The target was a recombinase family protein from a Planctomycetaceae bacterium.

Target sequence: MNHKQPIRPAIYVRASSKGPVGTGAIASQVDALRARIRQDDLVLEGSFCFIDEGASGISSHRPALDRLRDQVAMGAVDRIYVHSPDRLAWNRDDYVLIIDDFQHFGIEIIFIDQALKGGPVEKPL

Starting nanobody binder (both chains numbered sequentially, not by an antibody scheme): QVQLQESGGGLVQAGGSLRLSCAASGRTFSIPIMGWYRQAPGKERELVATIISEEGTEYADSVRGRFTIARDNAKNTVYLQMNSLNPEDTAVYYCNALWVSIRPGEKFDYWGQGTQVTVSS

Predicted starting complex, target first:
Amino acid sequence: MNHKQPIRPAIYVRASSKGPVGTGAIASQVDALRARIRQDDLVLEGSFCFIDEGASGISSHRPALDRLRDQVAMGAVDRIYVHSPDRLAWNRDDYVLIIDDFQHFGIEIIFIDQALKGGPVEKPL
Amino acid sequence: QVQLQESGGGLVQAGGSLRLSCAASGRTFSIPIMGWYRQAPGKERELVATIISEEGTEYADSVRGRFTIARDNAKNTVYLQMNSLNPEDTAVYYCNALWVSIRPGEKFDYWGQGTQVTVSS
Repeated sequence: MNHKQPIRPAIYVRASSKGPVGTGAIASQVDALRARIRQDDLVLEGSFCFIDEGASGISSHRPALDRLRDQVAMGAVDRIYVHSPDRLAWNRDDYVLIIDDFQHFGIEIIFIDQALKGGPVEKPL
Repeated sequence: QVQLQESGGGLVQAGGSLRLSCAASGRTFSIPIMGWYRQAPGKERELVATIISEEGTEYADSVRGRFTIARDNAKNTVYLQMNSLNPEDTAVYYCNALWVSIRPGEKFDYWGQGTQVTVSS
């Protein structure tokens, strides 16, 4: 029974391409992600808040995502909270690659725009 | 279990338009990736369009500018608006949904039964 290591969360936030108010959209995402982490009885360290303020889903320049991937590879993160899947990737191929990479390192990913009950209800353990 | 229900296929004259719909149903509703694929007789199934949430759209080169994918997240429904149809668009169109479990390593790739689109010259 491995009860000595609590889950270490991180959040990833990206500005929406649809709004001119990037700071407001970012703050709203951060607030929602922090609230969900509190609901899960976890504590978010400030250094594990990864934000790409000027990036769109089309842009290849996402330095905060790059830093998050580095932390994942170093084994510093157990769970990543994201508002919605289009924050992580702009197209299907990139989405699958990013998700597969995080899951390869044993990372759980939570999209808070989705109501999930621990997975598909028709597939028991 | 997710079930995909396609509609909107049929016979249309070249230059015409059709709108396909695909509703996802089941007790797990937030499906991050939905899309459309097609298979013409004697050919392999090919990508037509995909959408991640509302901002992440991708199109096959052969349909770019003519087809538009959109989704209604409240209904878990994806749409394909097909304009300027030509006979080469004739195929069975399949709805696809990729669901990723919150558990690491679990992914579920769902397919509809397909809807026929036939474009006559």

All structures and outcomes below were computed, and none was tested experimentally.

The first design carried Val100Leu in the binder's CDR3, where valine had rested against target Tyr95. The predicted effect on binding was unfavorable, and the starting design remained the current lead. The variant could not be placed reliably on the target, so any difficulty accommodating the longer side chain was conjectural.

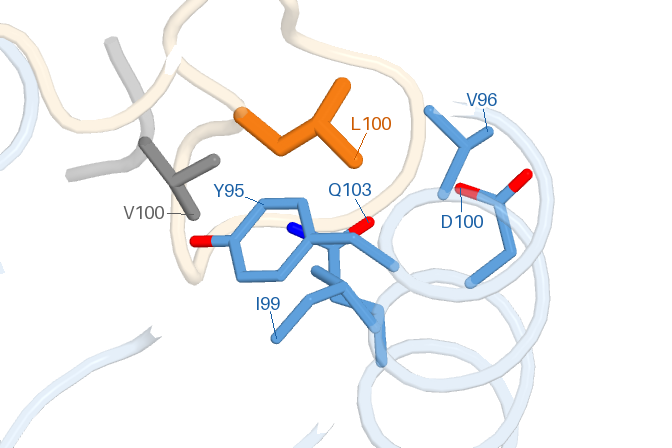
Val100Leu near target Tyr95, Val96 and Ile99, with the old side chain gray, the new one orange and target residues blue. Each close-up shows one of several predicted models, with close polar atoms joined by dashes; the discussion ignores those that don't recur across predictions.

Arg27Val/Ser30Tyr/Ser101Val altered CDR1 and CDR3. Arg27 had no stable partner, Ser30 lay against target Gln114, and Ser101 grazed target Gln103 and Pro120. With these installed, the nanobody was predicted to be an equivalent binder, and they were not kept. In a shifted pose, Tyr30 reached target Gln114 and Lys117, Val101 met target Glu122, and Val27 remained unengaged. Binder Ile52 and Val100 lost target Ala89 and Tyr95, respectively, perhaps canceling the gains.

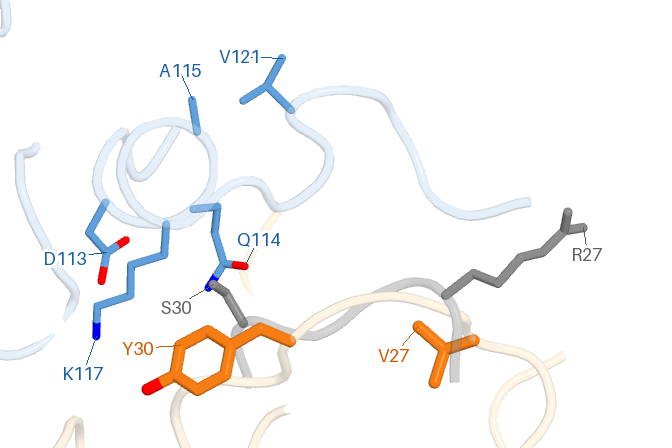
Ser30Tyr and Arg27Val, with target Gln114, Lys117 and Val121.

Trp99Pro replaced a CDR3 tryptophan that covered target Gly119 and Pro120. The modeled interface was likely worse than that of the current lead, and the mutation was dropped. No dependable pose emerged. Proline removes a broad aromatic surface and constrains the backbone, and either change could have been responsible.

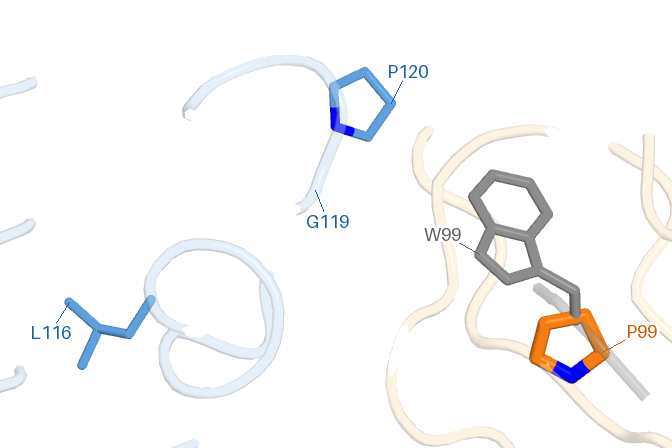
Trp99Pro beside target Leu116, Gly119 and Pro120.

Ser53Lys changed a CDR2 serine that sat against target Asp86 and hydrogen-bonded to its backbone. Binding was expected to decrease relative to the current lead, which was retained. The binding mode was uncertain, but lysine may have been too large for this close approach, despite the nearby negative charge.

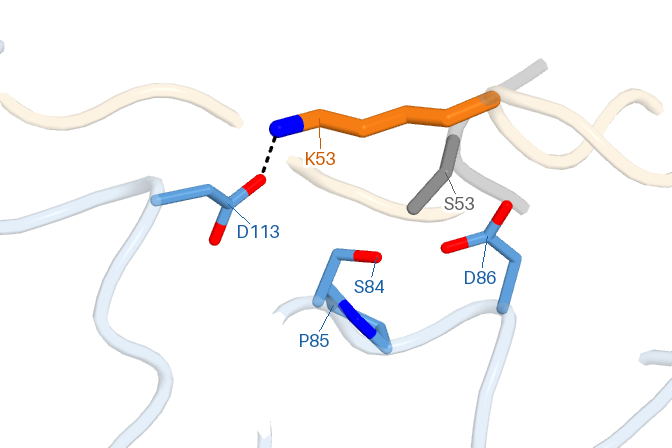
Ser53Lys near target Pro85, Asp86 and Asp113.

The next design combined Pro32Ile/Leu98Phe/Asp109Thr. Pro32 in CDR1 contacted target Pro85, while in CDR3, Leu98 lay along target Arg92 and Asp109 only brushed it. Engineered into the current lead, the mutations preserved predicted binding and were not adopted. Ile32 added target Tyr95, Phe98 added target Val96, and Thr109 stayed marginal. The pose moved, however, and binder Ser30, Trp99 and Val100 each lost a partner, suggesting that packing had merely been redistributed.

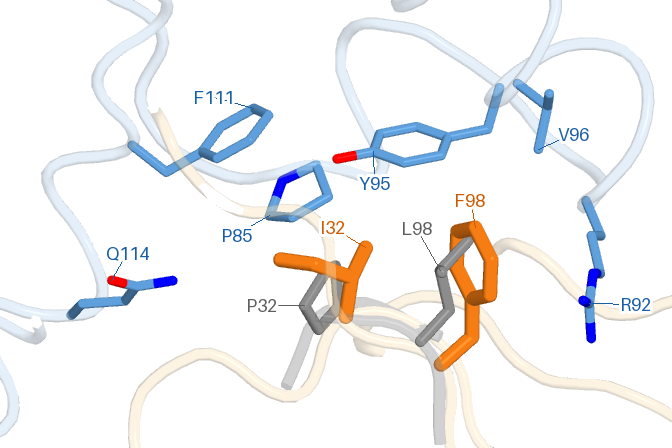
Pro32Ile and Leu98Phe, with target Pro85, Arg92, Tyr95 and Val96.

Ile52Val shortened a CDR2 side chain nestled among target Pro85, Asp86, Ala89, Asn91 and Tyr95. In predicted binding, it made the nanobody inferior to the current lead and was discarded. No pose was well defined, although losing a methyl group from so surrounded a position could plausibly have left a gap.

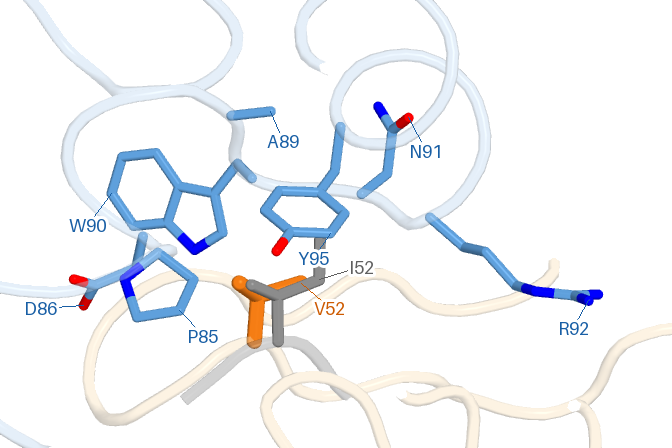
Ile52Val among target Pro85, Asp86, Ala89, Asn91 and Tyr95.

Ser53Gly/Val100Leu/Lys107Arg spanned CDR2 and CDR3. Ser53 had bonded to the backbone of target Asp86, Val100 had touched target Tyr95, and Lys107 had formed a salt bridge with target Asp100. The predicted effect was strongly favorable, and this design became the current lead. Leu100 spread across a hydrophobic helical patch of target Tyr95, Val96 and Ile99. Gly53 only skimmed target Pro85 and Asp86, as Arg107 did target Val96 and Asp100. Binder Ile102 gained target Val121, while binder Ile52 lost target Ala89. Because Val100Leu alone had been unfavorable, any benefit from leucine apparently depended on its companions, whose contributions this design did not separate.

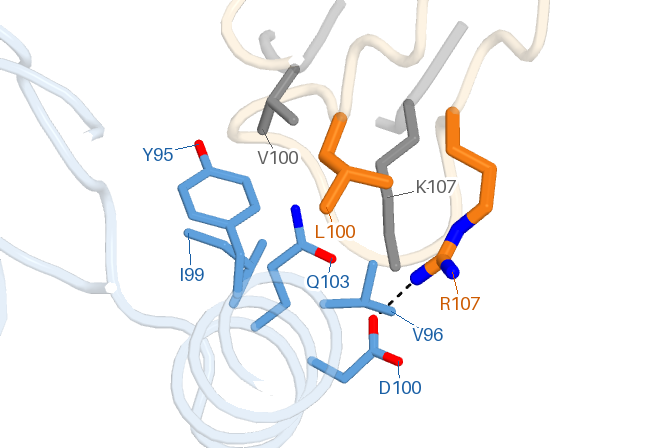
Val100Leu and Lys107Arg, with target Tyr95, Val96, Ile99 and Asp100.

Glu58Asp shortened a CDR2 glutamate that lay against target Asn91 and hydrogen-bonded to it. With it installed, the nanobody was predicted to be a superior binder, and it became the current lead. Asp58 kept the hydrogen bond, and the backbone of binder Ile102 gained one to target Gln103. The shorter acid may have held the same partner at a lower cost in flexibility.

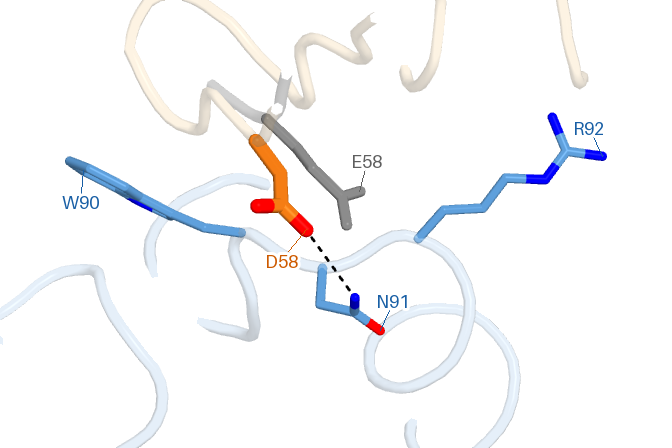
Glu58Asp beside target Trp90, Asn91 and Arg92.

Arg103Ile replaced a CDR3 arginine that made only glancing contact with the target's Gln103. The modeled interface was likely equal to that of the current lead, which stayed in place. Isoleucine was similarly peripheral, and although binder Ile102 lost its backbone bond to target Gln103, the side chain at binder position 103 seemed to matter little.

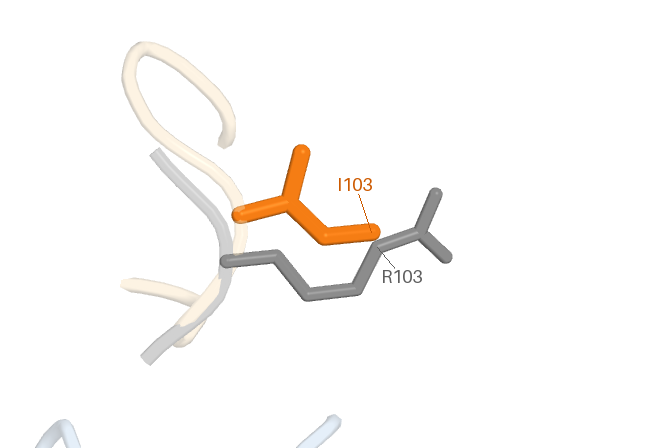
Arg103Ile, with no target residue close enough to be drawn.

Glu55Asp shortened another CDR2 acid. Glu55 had a salt bridge to target Arg87, a hydrogen bond to target Ser16 and a backbone hydrogen bond to target Asp86, whose like charge lay close by. Binding was expected to decrease, and the mutation was not kept. Asp55 lost those bonds but remained near target Asp86. Glutamate's extra methylene was probably needed to reach the partners that offset this repulsion.

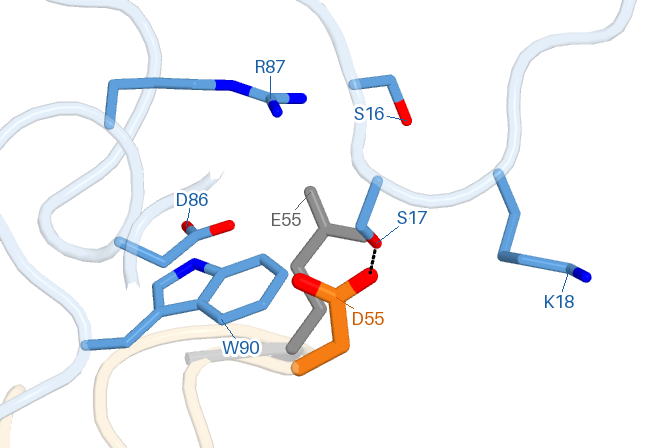
Glu55Asp near target Ser16, Asp86 and Arg87.

Asp58His/Leu98Met/Trp99Pro altered binder residues that respectively bonded to target Asn91, lay along target Arg92, and covered target Val121 and Pro124. Engineered into the current lead, the mutations greatly loosened predicted binding and were discarded. His58 and Pro99 had no lasting contacts, and Met98 moved to target Tyr95 and Val96. Binder Ile31 gained a backbone bond to target Gln114, but binder Ile52 and Leu100 both left target Tyr95, and binder Asn96 lost its bond to target Arg92. Proline, already unfavorable alone, was a plausible contributor, though the blame could not be divided.

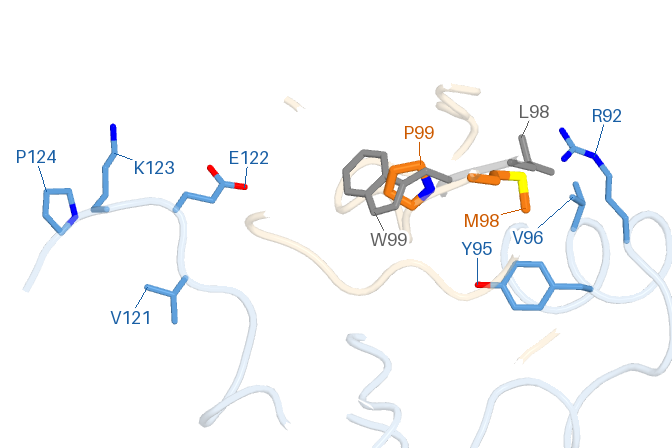
Leu98Met and Trp99Pro, with target Arg92, Tyr95, Val96, Val121 and Pro124.

Ile31Tyr changed a CDR1 residue with no consistent target contact. In predicted binding, it made the nanobody superior to the current lead and was carried forward. Tyr31 settled against target Pro85, Asp113 and Gln114 and hydrogen-bonded to Asp113, while binder Arg27 gained a salt bridge with target Glu122. A ring tipped with a hydroxyl likely suited this site, which offered both a proline to pack against and an acid to bond with.

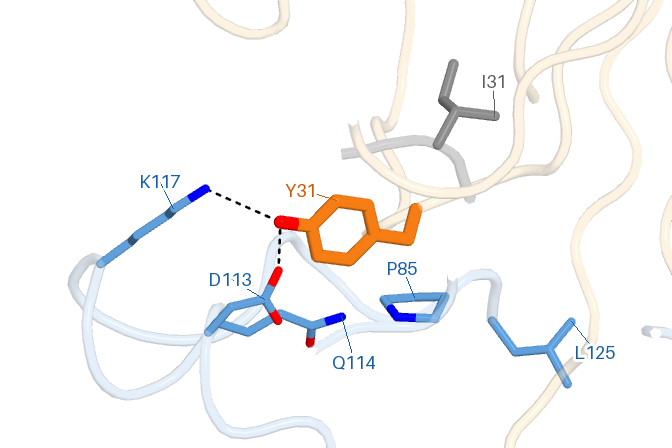
Ile31Tyr beside target Pro85, Asp113 and Gln114.

Gly53Ser restored the original CDR2 residue where glycine had lightly touched target Pro85 and Asp86. The predicted effect was strongly unfavorable, and glycine was retained. Ser53 regained its packing and backbone-directed hydrogen bond with target Asp86, and binder Glu54 formed a salt bridge with target Lys18, while binder Trp99 lost target Pro124. These contacts did not readily explain so large a decline. The isolated reversal did implicate glycine in the earlier gain, perhaps because it allowed a closer fit or a backbone conformation that serine and lysine disfavor.

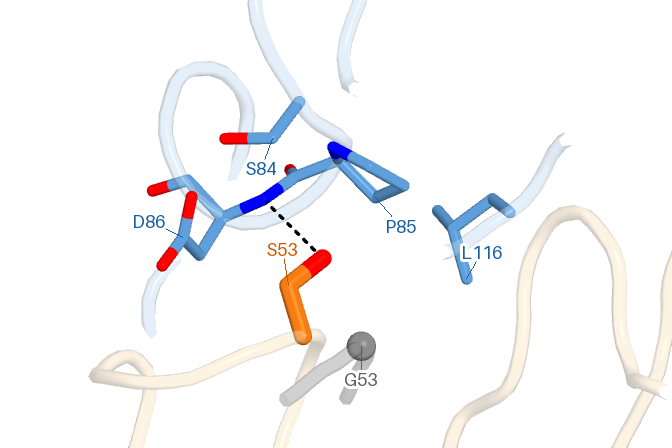
Gly53Ser near target Ser84, Pro85 and Asp86.

Ser30Thr/Tyr31Ile/Gly53Ser changed CDR1 and CDR2. Ser30 had hydrogen-bonded to target Gln114, Tyr31 had engaged target Pro85, Asp113 and Gln114, and Gly53 had skimmed target Pro85 and Asp86. With these installed, the nanobody was predicted to be a far inferior binder, and the current lead stood. Thr30 bonded to target Gln114 through its backbone, Ile31 was disengaged, and Ser53 again bonded to target Asp86. Some packing appeared elsewhere, but binder Arg27 and Asp58 lost their links to target Glu122 and Asn91. Undoing two favored mutations probably sufficed, leaving threonine's effect unknown.

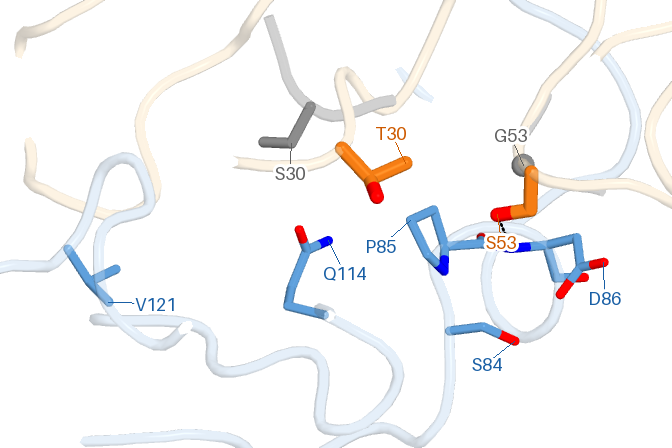
Ser30Thr and Gly53Ser, with target Pro85, Asp86 and Gln114.

Arg27Gln neutralized the CDR1 residue that lay against target Glu122 and formed a salt bridge with it. The modeled interface was likely equal to that of the current lead, and arginine was kept. Gln27 found no steady partner, suggesting that the ion pair had contributed little, as is common for those exposed to solvent.

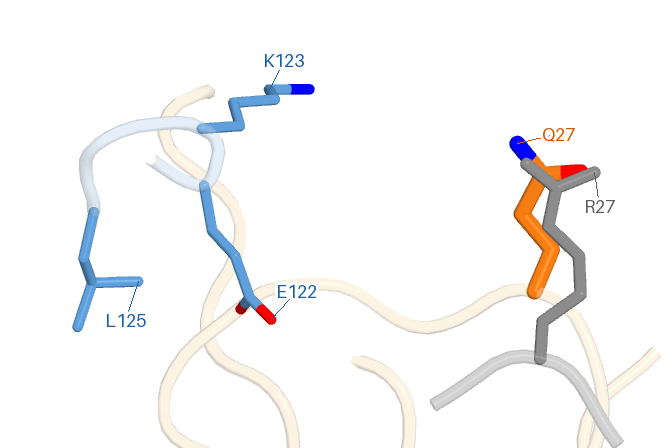
Arg27Gln near target Glu122, Lys123 and Leu125.

Ser30Thr/Gly53Ser/Trp99Leu involved all three CDRs. Ser30 had bonded to target Gln114, Gly53 had brushed target Pro85 and Asp86, and Trp99 had rested on target Pro124. Binding was expected to decrease sharply, and the design was set aside. In a displaced pose, Ser53 bonded to the backbone of target Asp86, while Thr30 and Leu99 only grazed target Gln114 and Glu122, respectively. Binder Ile52 and Glu55 gained contacts, but binder Asp58 and Arg107 lost hydrogen bonds to target Asn91 and Gln103. Serine at position 53 could alone have explained the decline, so the other mutations could not be judged.

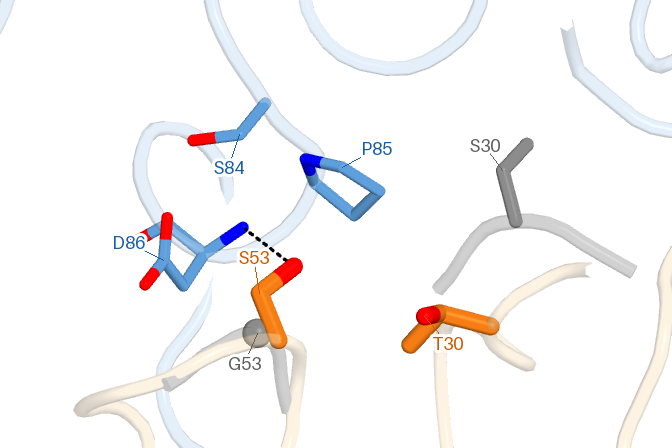
Ser30Thr and Gly53Ser, with target Ser84, Pro85 and Asp86 and the old binder superimposed on the new pose.

Phe29Ser removed a CDR1 ring in slight contact with target Val121 and Glu122. Engineered into the current lead, it preserved predicted binding and was not adopted. Ser29 hydrogen-bonded to the backbone of target Glu122, but binder Arg27 lost its salt bridge and binder Trp99 left target Pro124. Contacts along this target loop appeared interchangeable.

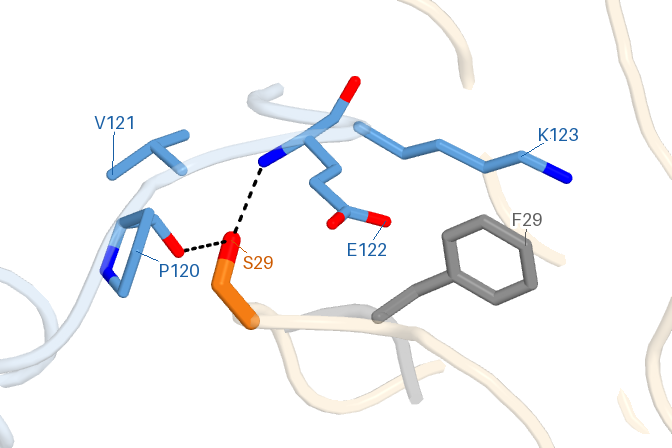
Phe29Ser near target Val121 and Glu122, with the old binder superimposed on the new pose.

Ile33Leu changed the branching of a CDR1 side chain lying against target Arg92 and Tyr95. In predicted binding, it made the nanobody inferior to the current lead and was dropped. Leu33 kept both partners. Binder Arg27 and Ile102 gained contacts with target Leu125 and Ile109, while binder Pro104 left target Gln103. These exchanges gave no clear explanation, although isoleucine's shape may have fitted better.

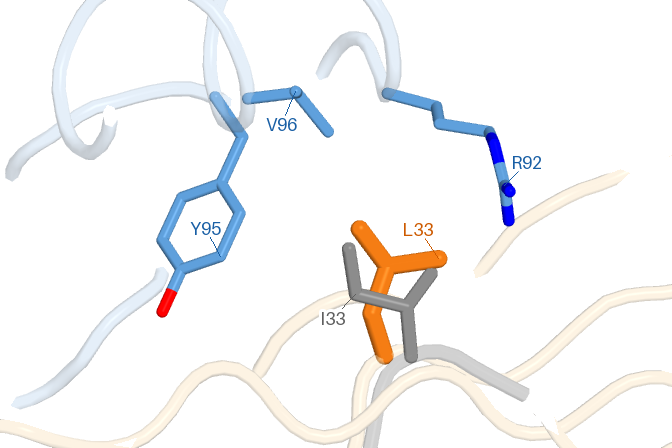
Ile33Leu beside target Arg92, Tyr95 and Val96.

The best design overall carried Ile31Tyr/Ser53Gly/Glu58Asp/Val100Leu/Lys107Arg. It was predicted to bind far better than the starting nanobody, with moderate confidence in the modeled interface.

Final sequence: QVQLQESGGGLVQAGGSLRLSCAASGRTFSYPIMGWYRQAPGKERELVATIIGEEGTDYADSVRGRFTIARDNAKNTVYLQMNSLNPEDTAVYYCNALWLSIRPGERFDYWGQGTQVTVSS

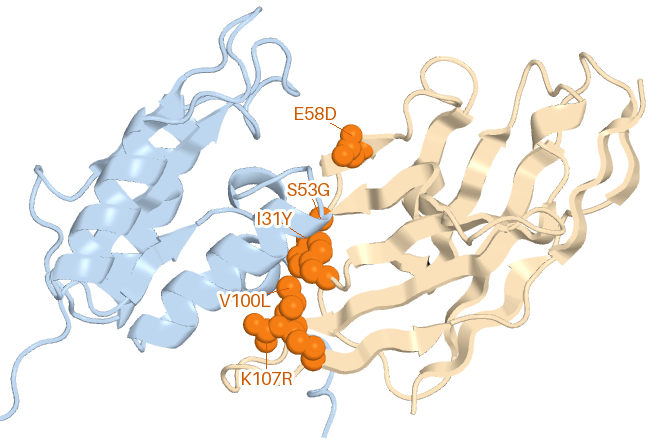
The final complex, with the target pale blue, the binder pale orange and side chains that differ from the start shown as orange spheres.

Taken together, the predictions favored closely fitted aliphatic side chains around target Tyr95: isoleucine at binder positions 33 and 52, and leucine at 100, reaching target Val96 and Ile99, though only when accompanied by Gly53 and Arg107. Beside target Pro85, they favored glycine at binder position 53 and a tyrosine at 31 able to bond with target Asp113. Acid length mattered, with binder Glu55 preferred for reaching target Arg87 and the shorter Asp58 for target Asn91. In the final model, target Arg92 was held by binder Leu98 and by hydrogen bonds from binder Asn96 and framework Tyr37, while binder Arg107 engaged target Asp100 and Gln103, although these contacts were not tested singly.

The predictions argued against serine or lysine at binder position 53, proline in place of Trp99, and even the conservative Ile33Leu, Ile52Val and Glu55Asp. Binder positions 27, 29 and 103 tolerated the substitutions tried without gain, and an added hydrogen bond or salt bridge was not in itself a sign of tighter predicted binding.